Nanobody mutations against an Acinetobacter NlpC/P60 domain

The site on this NlpC/P60 domain-containing protein from Acinetobacter posed a problem of mixed chemistry. Its strands and loops placed nonpolar side chains among charged and polar groups, so a binder had to cover the former without leaving the latter buried and unpaired. All structures here were computed rather than measured, and every effect on binding is a prediction drawn from them.

Target sequence: MIEQLLNRERRADYDCQDFVNEAWELITGEDLAQRLLDHQNHRKLLERLDEPVSPCLVYFSSARYENHVGLFYSGKVLHLANAAQYVPLDLIFGFDQCEFYR

Starting nanobody: QVQLQESGGGLVQAGGSLRLSCAASGTTSSIYAMGWYRQAPGKEREFVAAIFSSGSTYYADSVKGRFTISRDNAKNTVYLQMNSLKPEDTAVYYCAVRLGTRDIRKRDSYWGQGTQVTVSS

A model of the two together, with the target as the first chain:
Amino acid sequence: MIEQLLNRERRADYDCQDFVNEAWELITGEDLAQRLLDHQNHRKLLERLDEPVSPCLVYFSSARYENHVGLFYSGKVLHLANAAQYVPLDLIFGFDQCEFYR
Amino acid sequence: QVQLQESGGGLVQAGGSLRLSCAASGTTSSIYAMGWYRQAPGKEREFVAAIFSSGSTYYADSVKGRFTISRDNAKNTVYLQMNSLKPEDTAVYYCAVRLGTRDIRKRDSYWGQGTQVTVSS
Repeated sequence: MIEQLLNRERRADYDCQDFVNEAWELITGEDLAQRLLDHQNHRKLLERLDEPVSPCLVYFSSARYENHVGLFYSGKVLHLANAAQYVPLDLIFGFDQCEFYR
Repeated sequence: QVQLQESGGGLVQAGGSLRLSCAASGTTSSIYAMGWYRQAPGKEREFVAAIFSSGSTYYADSVKGRFTISRDNAKNTVYLQMNSLKPEDTAVYYCAVRLGTRDIRKRDSYWGQGTQVTVSS
């Protein structure tokens, strides 16, 4: 299922959020871009989680670096660096914290 | 407080090998994980390989079979043996460590200053 995502590469018009939107729809059938718009407009808020569940959004933040988003799925995180990677959450370095949402 | 000193970068022809080292100092805390990221000009920093204090390892798909990560816990040093190097491996390689924590939302991560690896065709 997710193997078709692993050839994605970052472009000027395709970033980490675009990748997560595509991956979310592939895995869940839900339009994440619309879901995020509904959240922003207070129509259906995302649920903050204390622990990750499969699937959920993972937001990475840093005081020094640009924020990043990934998708937790089956014990690992799908995210777009220069290209798609699927790595354990514990091995994603370089951020001060992460938060989980569904 | 954590200080990371990388070494071993350089210029090498395609098909060649390099071994990177990174020594961690300045902490009394256990180092839970050590690893390597890389960044080519105009691109995002990306994961290469990591090793847990237990010895368990993980690799990005692009380097599996070519790179080997190891650590010497007595010296708080991580190594990256890079074989069969390709021009696409050209990047600044950053050492990274993560200290132990009970809260999975906290990332207590530290970076080195980077070492340049250049692979010519």

Residues were numbered sequentially along each chain, not by an antibody scheme. Every mutation was made in the nanobody, on the best design so far, called the parent sequence. The starting nanobody could not be placed reliably on the target, so its contacts were unknown.

Design 1. Y32→R exchanged an aromatic residue in CDR1 for a long, positively charged one. The predicted binding call was essentially no change. The variant had no dependable placement either, and the parent sequence was kept.

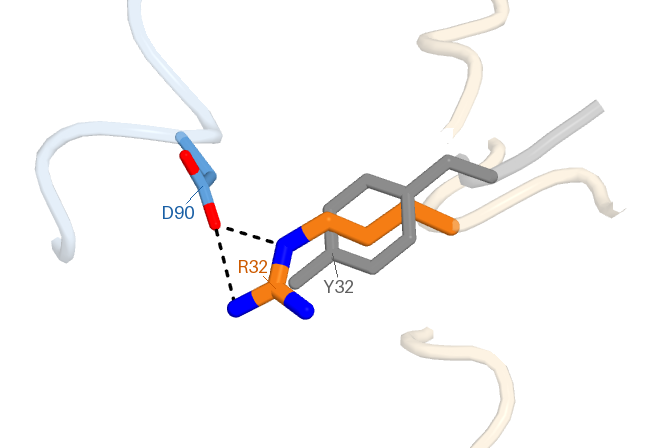
Y32→R with target D90, showing the old side chain in gray, the new one in orange and target residues in blue. Only one of the repeated predictions is pictured each time, with dashes for its possible hydrogen bonds; the text goes by what most predictions agree on, which may be fewer bonds.

Design 2. F52→A removed a phenyl ring from CDR2. Versus the parent sequence, it was predicted to bind about equally well and was not adopted. With both complexes uncertain, the tie said little about what this position could contribute.

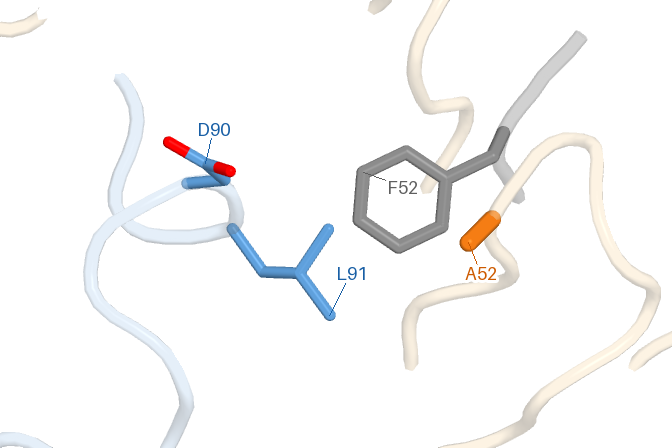
F52→A with target D90 and L91.

Design 3. Y58→L replaced a CDR2 tyrosine with a branched aliphatic residue. Following this mutation, the nanobody was expected to bind more weakly. No contacts could be trusted, but nonpolar character alone seemed a poor substitute for the flat ring.

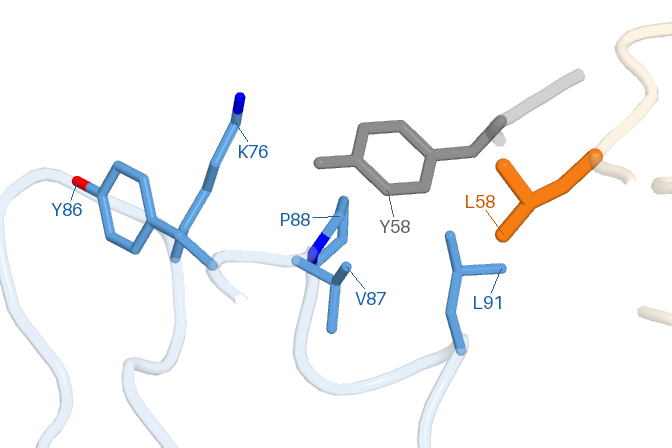
Y58→L with target K76, Y86, V87, P88 and L91.

Design 4. G35→T added a β-branched side chain at the end of CDR1, where there had been none. The computed call was a loss. Crowding within the nanobody was one possible cause, though the binding geometry remained unresolved.

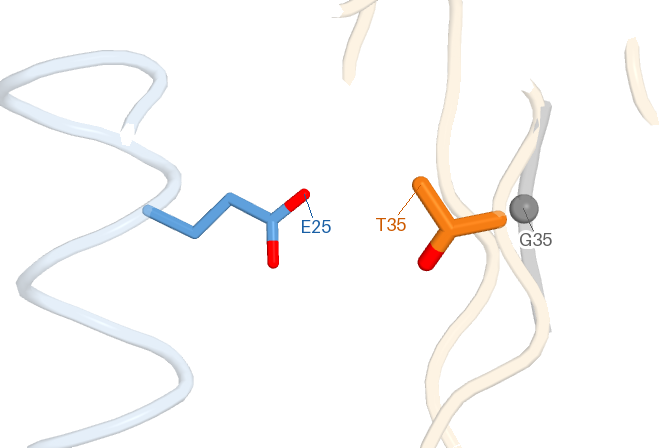
G35→T with target E25, the old binder overlaid on the new pose.

Design 5. G35→Q + R98→Q enlarged the same glycine and removed a positive charge from CDR3. Against the parent sequence, the pair was predicted to bind worse. This fitted a preference for glycine at 35, but the lost arginine could equally have been responsible.

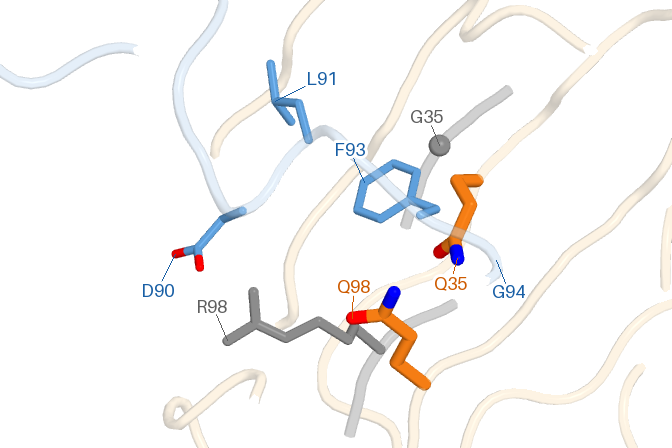
G35→Q + R98→Q with target D90, L91, F93 and G94.

Design 6. A33→V + A50→R enlarged an alanine in each of CDR1 and CDR2. Modelled binding weakened. Either position might have lacked room, and without a credible complex the two could not be told apart.

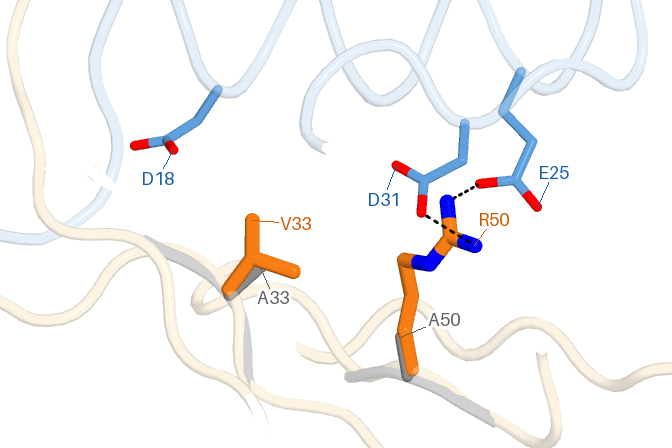
A33→V + A50→R with target D18, E25 and D31, the old binder overlaid on the new pose.

Design 7. Y32→D + R105→M put an acid in CDR1 and neutralized a CDR3 arginine. The predicted call was a loss. Both mutations made the nanobody more negative, but there were no reliable contacts to tie that to the result.

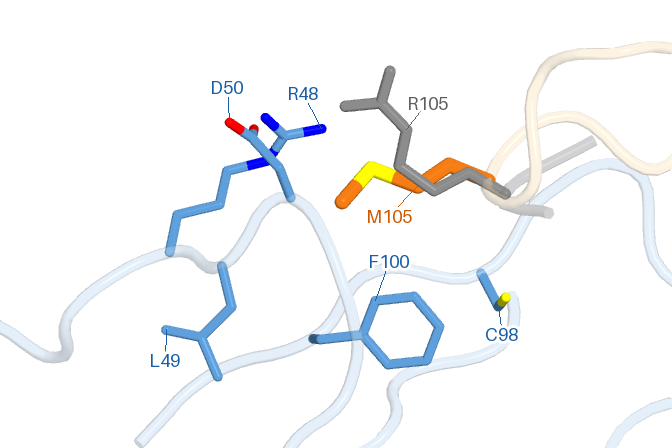
R105→M with target R48, D50, C98 and F100.

Design 8. Y32→Q + A96→S placed an amide in CDR1 and a hydroxyl at the base of CDR3. Relative to the parent sequence, this design was expected to bind worse. Its position on the target stayed uncertain, and neither mutation could be singled out.

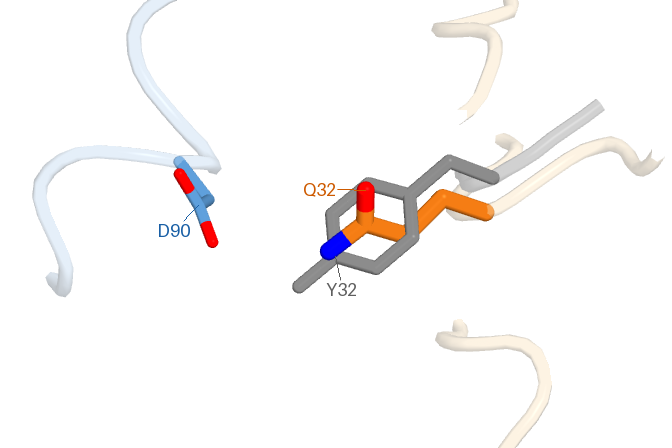
Y32→Q with target D90.

Design 9. A50→V + R105→I introduced β-branched nonpolar residues into CDR2 and CDR3. Afterward, predicted binding was weaker. Enlarging A50 and removing R105 had now each featured in two losses, though always alongside another mutation.

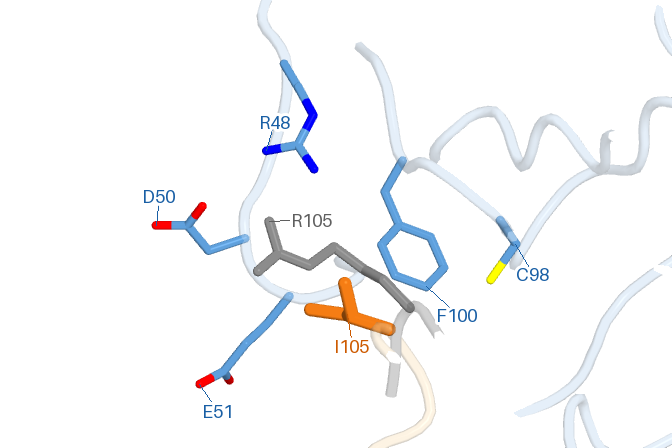
R105→I with target R48, D50, E51, C98 and F100.

Design 10. Y32→N substituted a short amide for the CDR1 tyrosine. The modelled call was a loss. Since arginine had been tolerated and aspartate and glutamine had appeared in losing pairs, size or reach may have mattered here, although no structure could confirm it.

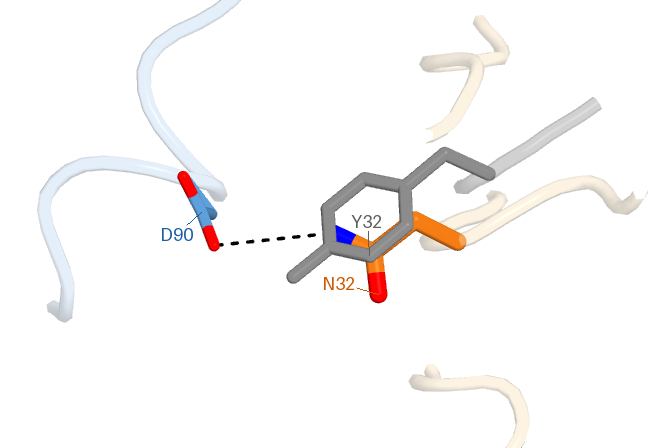
Y32→N with target D90.

Design 11. A33→T gave the neighboring alanine a branch and a hydroxyl. Compared with the parent sequence, it was predicted to bind worse. The placement was again unreliable, but together with design 6 this suggested that position 33 preferred a small side chain.

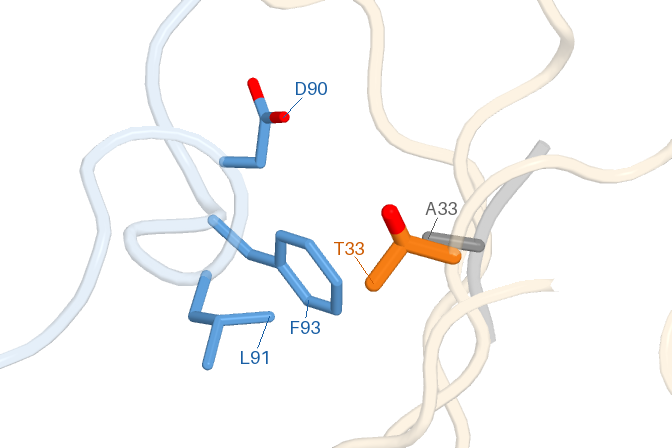
A33→T with target D90, L91 and F93.

Design 12. Y58→I + V97→M removed the CDR2 tyrosine ring and lengthened a residue at the start of CDR3. With these mutations, computed binding was weaker. The result echoed leucine at 58, although the methionine may have contributed.

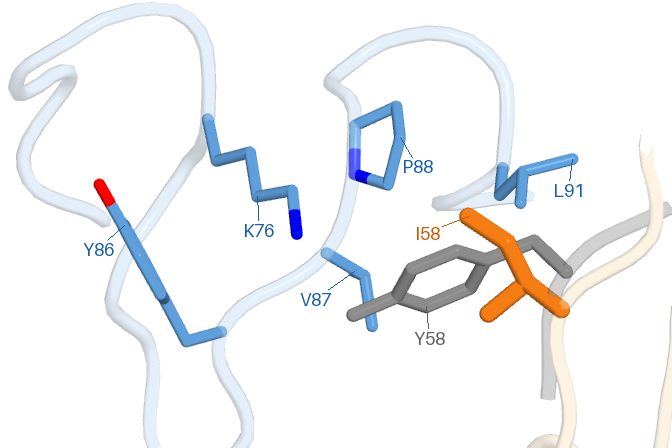
Y58→I with target K76, Y86, V87, P88 and L91.

Design 13. A96→G + V97→P altered backbone freedom at the base of CDR3. The predicted call was a loss. Glycine loosens a strand and proline removes a backbone hydrogen-bond donor, so the loop's footing may have suffered. No dependable complex emerged, and the starting nanobody remained the parent sequence.

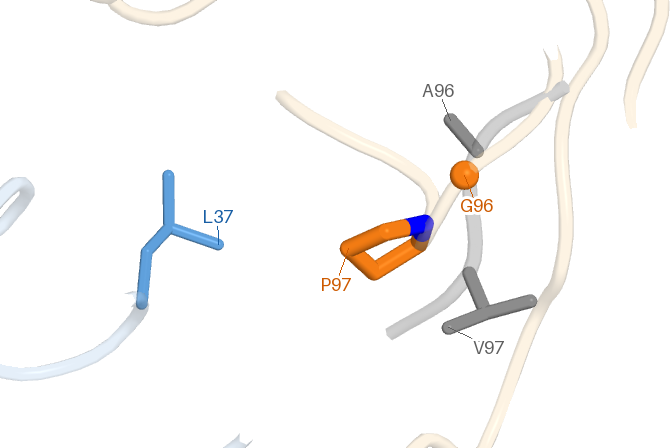
A96→G + V97→P with target L37, the old binder overlaid on the new pose.

Design 14. R107→M + S109→E changed two CDR3 residues whose partners were unknown, removing a positive charge and adding a negative one. Versus the parent sequence, the pair was predicted to bind better, and it was carried forward. The nanobody now took up a well-defined position. E109 lay against target F93 and hydrogen-bonded to the backbone of target G94, while M107 made no consistent contact. A less cationic loop may have settled more easily beside this nonpolar stretch, but the two mutations were not tested separately here.

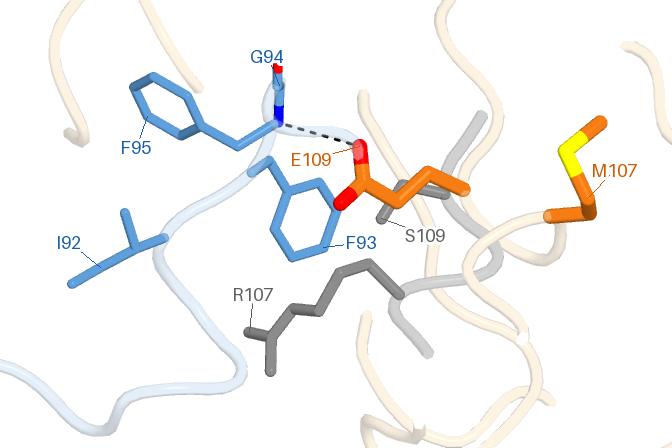
R107→M + S109→E with target I92, F93, G94 and F95, the old binder overlaid on the new pose.

Design 15. R102→Y replaced a CDR3 arginine that rested on target L89, hydrogen-bonded through its own backbone to target D90, and also bonded to the backbone of target I92. Following the mutation, binding was expected to be weaker. Tyrosine kept the L89 and D90 contacts and reached target C98, but lost the bond to I92. The added packing apparently did not make up for arginine's charge or hydrogen-bonding reach.

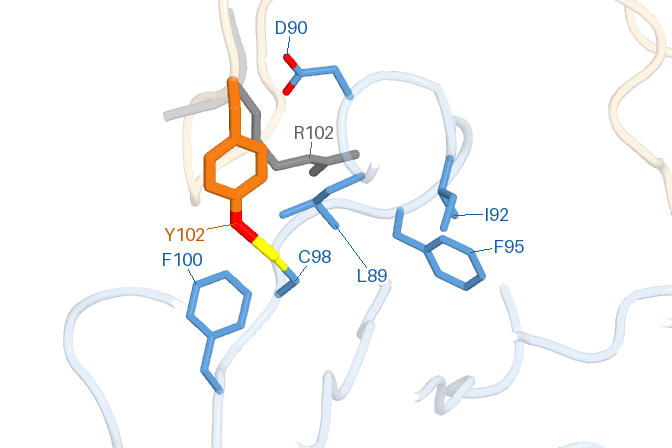
R102→Y with target L89, D90, I92, F95, C98 and F100.

Design 16. F52→I + R102→K changed the same arginine along with the CDR2 phenylalanine, which lay across target P88, D90 and L91. The computed call was a loss, and the complex became uncertain again. Lysine preserved the charge without the guanidinium group, and isoleucine preserved nonpolar character without the ring. Either difference could have mattered, and the parent sequence stayed as it was.

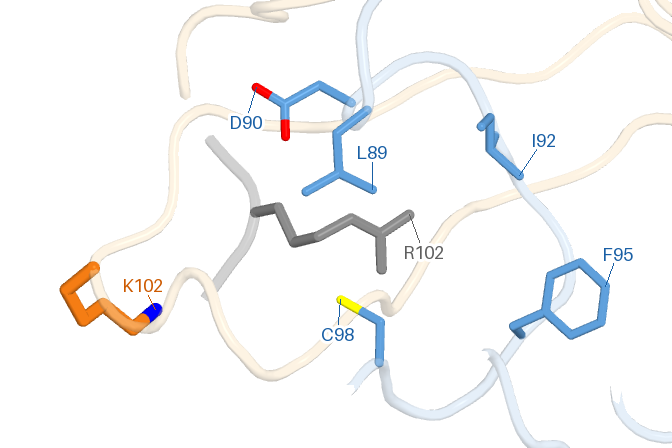
R102→K with target L89, D90, I92, F95 and C98, the variant overlaid on the earlier design's pose.

Design 17. Y58→F + E109→S removed the hydroxyl from a tyrosine touching target P88 and L91, and restored serine where glutamate met target F93 and G94. Against the parent sequence, this design was predicted to bind better, and it took over that role. F58 kept both partners and added target K76, Y86 and V87. S109 made the same contacts as glutamate had, so they did not require the acid. Elsewhere, binder Y37 gained a hydrogen bond to the target F93 backbone, binder E44 reached target A81, and binder I104 reached target P52. Binder F52 lost target P88, and binder R102 lost its bond to target I92. A ring without a hydroxyl plausibly sat better on this largely nonpolar patch, consistent with the earlier aliphatic losses at 58, but the gain belonged to the pair.

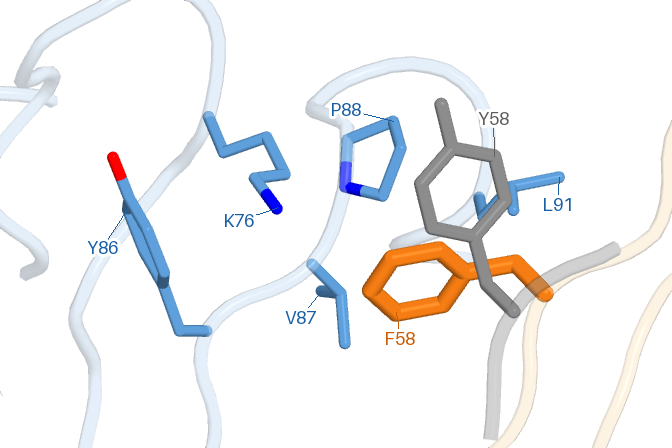
Y58→F with target K76, Y86, V87, P88 and L91.

Design 18. Y32→R + I104→V replaced a tyrosine that touched and hydrogen-bonded to target D90, and shortened a CDR3 isoleucine lying against target P52 and F100. With both in place, predicted binding was far weaker, and the design was dropped. R32 formed a salt bridge with target D90, as did binder R98, and binder E44 paired with target R10. However, V104 retained only F100, binder F58 lost target K76 and V87, and binder M107 lost a contact with target I92. The new ion pairs may have been poor compensation for looser packing. Arginine at 32 had made little difference in design 1, but that was without a defined complex, so valine could not be assigned the blame.

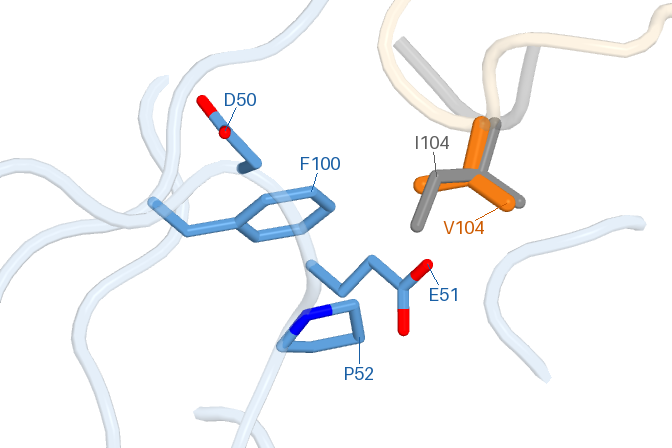
I104→V with target D50, E51, P52 and F100.

Design 19. F52→W enlarged a CDR2 ring that, in this parent sequence, touched only target L91. The predicted binding call was a gain, and the mutation was kept. W52 spanned target P88, D90 and L91 and hydrogen-bonded to D90. Binder A33 also came against target F93, while binder I104 gave up target P52, suggesting that this contact was dispensable. The indole probably suited the spot because it offered both a broad nonpolar face and an NH donor for the neighboring acid, a combination that alanine, isoleucine and phenylalanine lacked.

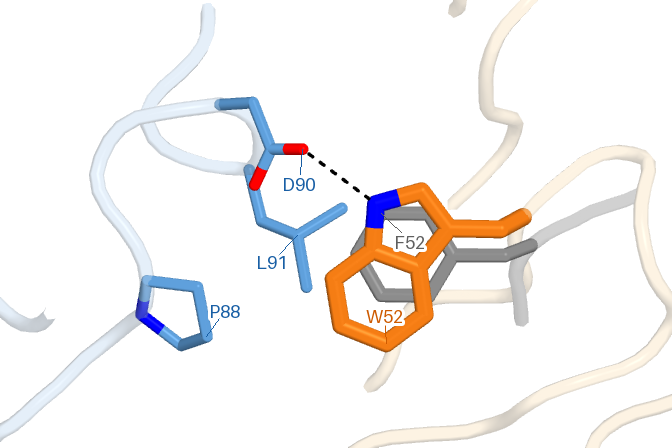
F52→W with target P88, D90 and L91.

Design 19 was the best overall. It carried F52→W + Y58→F + R107→M, with position 109 back to serine. It was predicted to bind far better than the starting nanobody, through a confidently modelled interface.

Final nanobody: QVQLQESGGGLVQAGGSLRLSCAASGTTSSIYAMGWYRQAPGKEREFVAAIWSSGSTFYADSVKGRFTISRDNAKNTVYLQMNSLKPEDTAVYYCAVRLGTRDIRKMDSYWGQGTQVTVSS

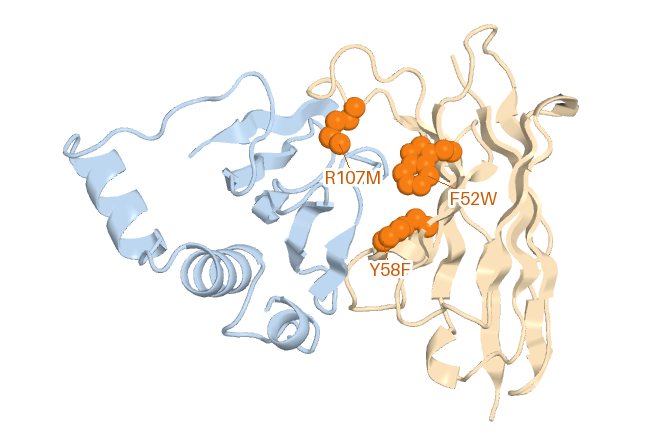
The whole final complex, with the target in pale blue, the binder in pale orange and side chains that differ from the start as orange spheres.

The predictions favored a binder that covered the target's V87–G94 stretch with aromatic and other nonpolar groups while satisfying its polar atoms. In CDR2, that meant tryptophan at 52, across target P88, D90 and L91, and an aromatic ring at 58, phenylalanine in the best design, against target K76, V87, P88 and L91. Target D90 took hydrogen bonds from binder Y32 and W52. Target F93 was surrounded by binder A33, Y37, A96, R98, S109 and W111, and Y37, R98 and S109 also bonded to backbone atoms along the stretch.

CDR3 extended the modelled interface. Nonpolar I104 met target L89, D90 and F100, and R105 formed a salt bridge with target D50 despite the nearby like charge of target R48. M107 ended up against target F60 and F95–C98, and the backbones of binder R105 and M107 paired with those of target C98 and D96. Framework residues K43, E44, E46 and F47 held the edge around target N82 and Q85, although they were never varied.

The predictions argued against leucine at binder position 58, asparagine at 32, and threonine at 33 or 35, all tested before the complex was well defined. They also favored keeping R102, though it made no steady contact in the final model. Paired mutations gave weaker grounds for leaving A50, A96, V97, R98, I104 and R105 alone. Above all, they favored close packing with well-placed hydrogen bonds over extra salt bridges gained at the expense of that packing.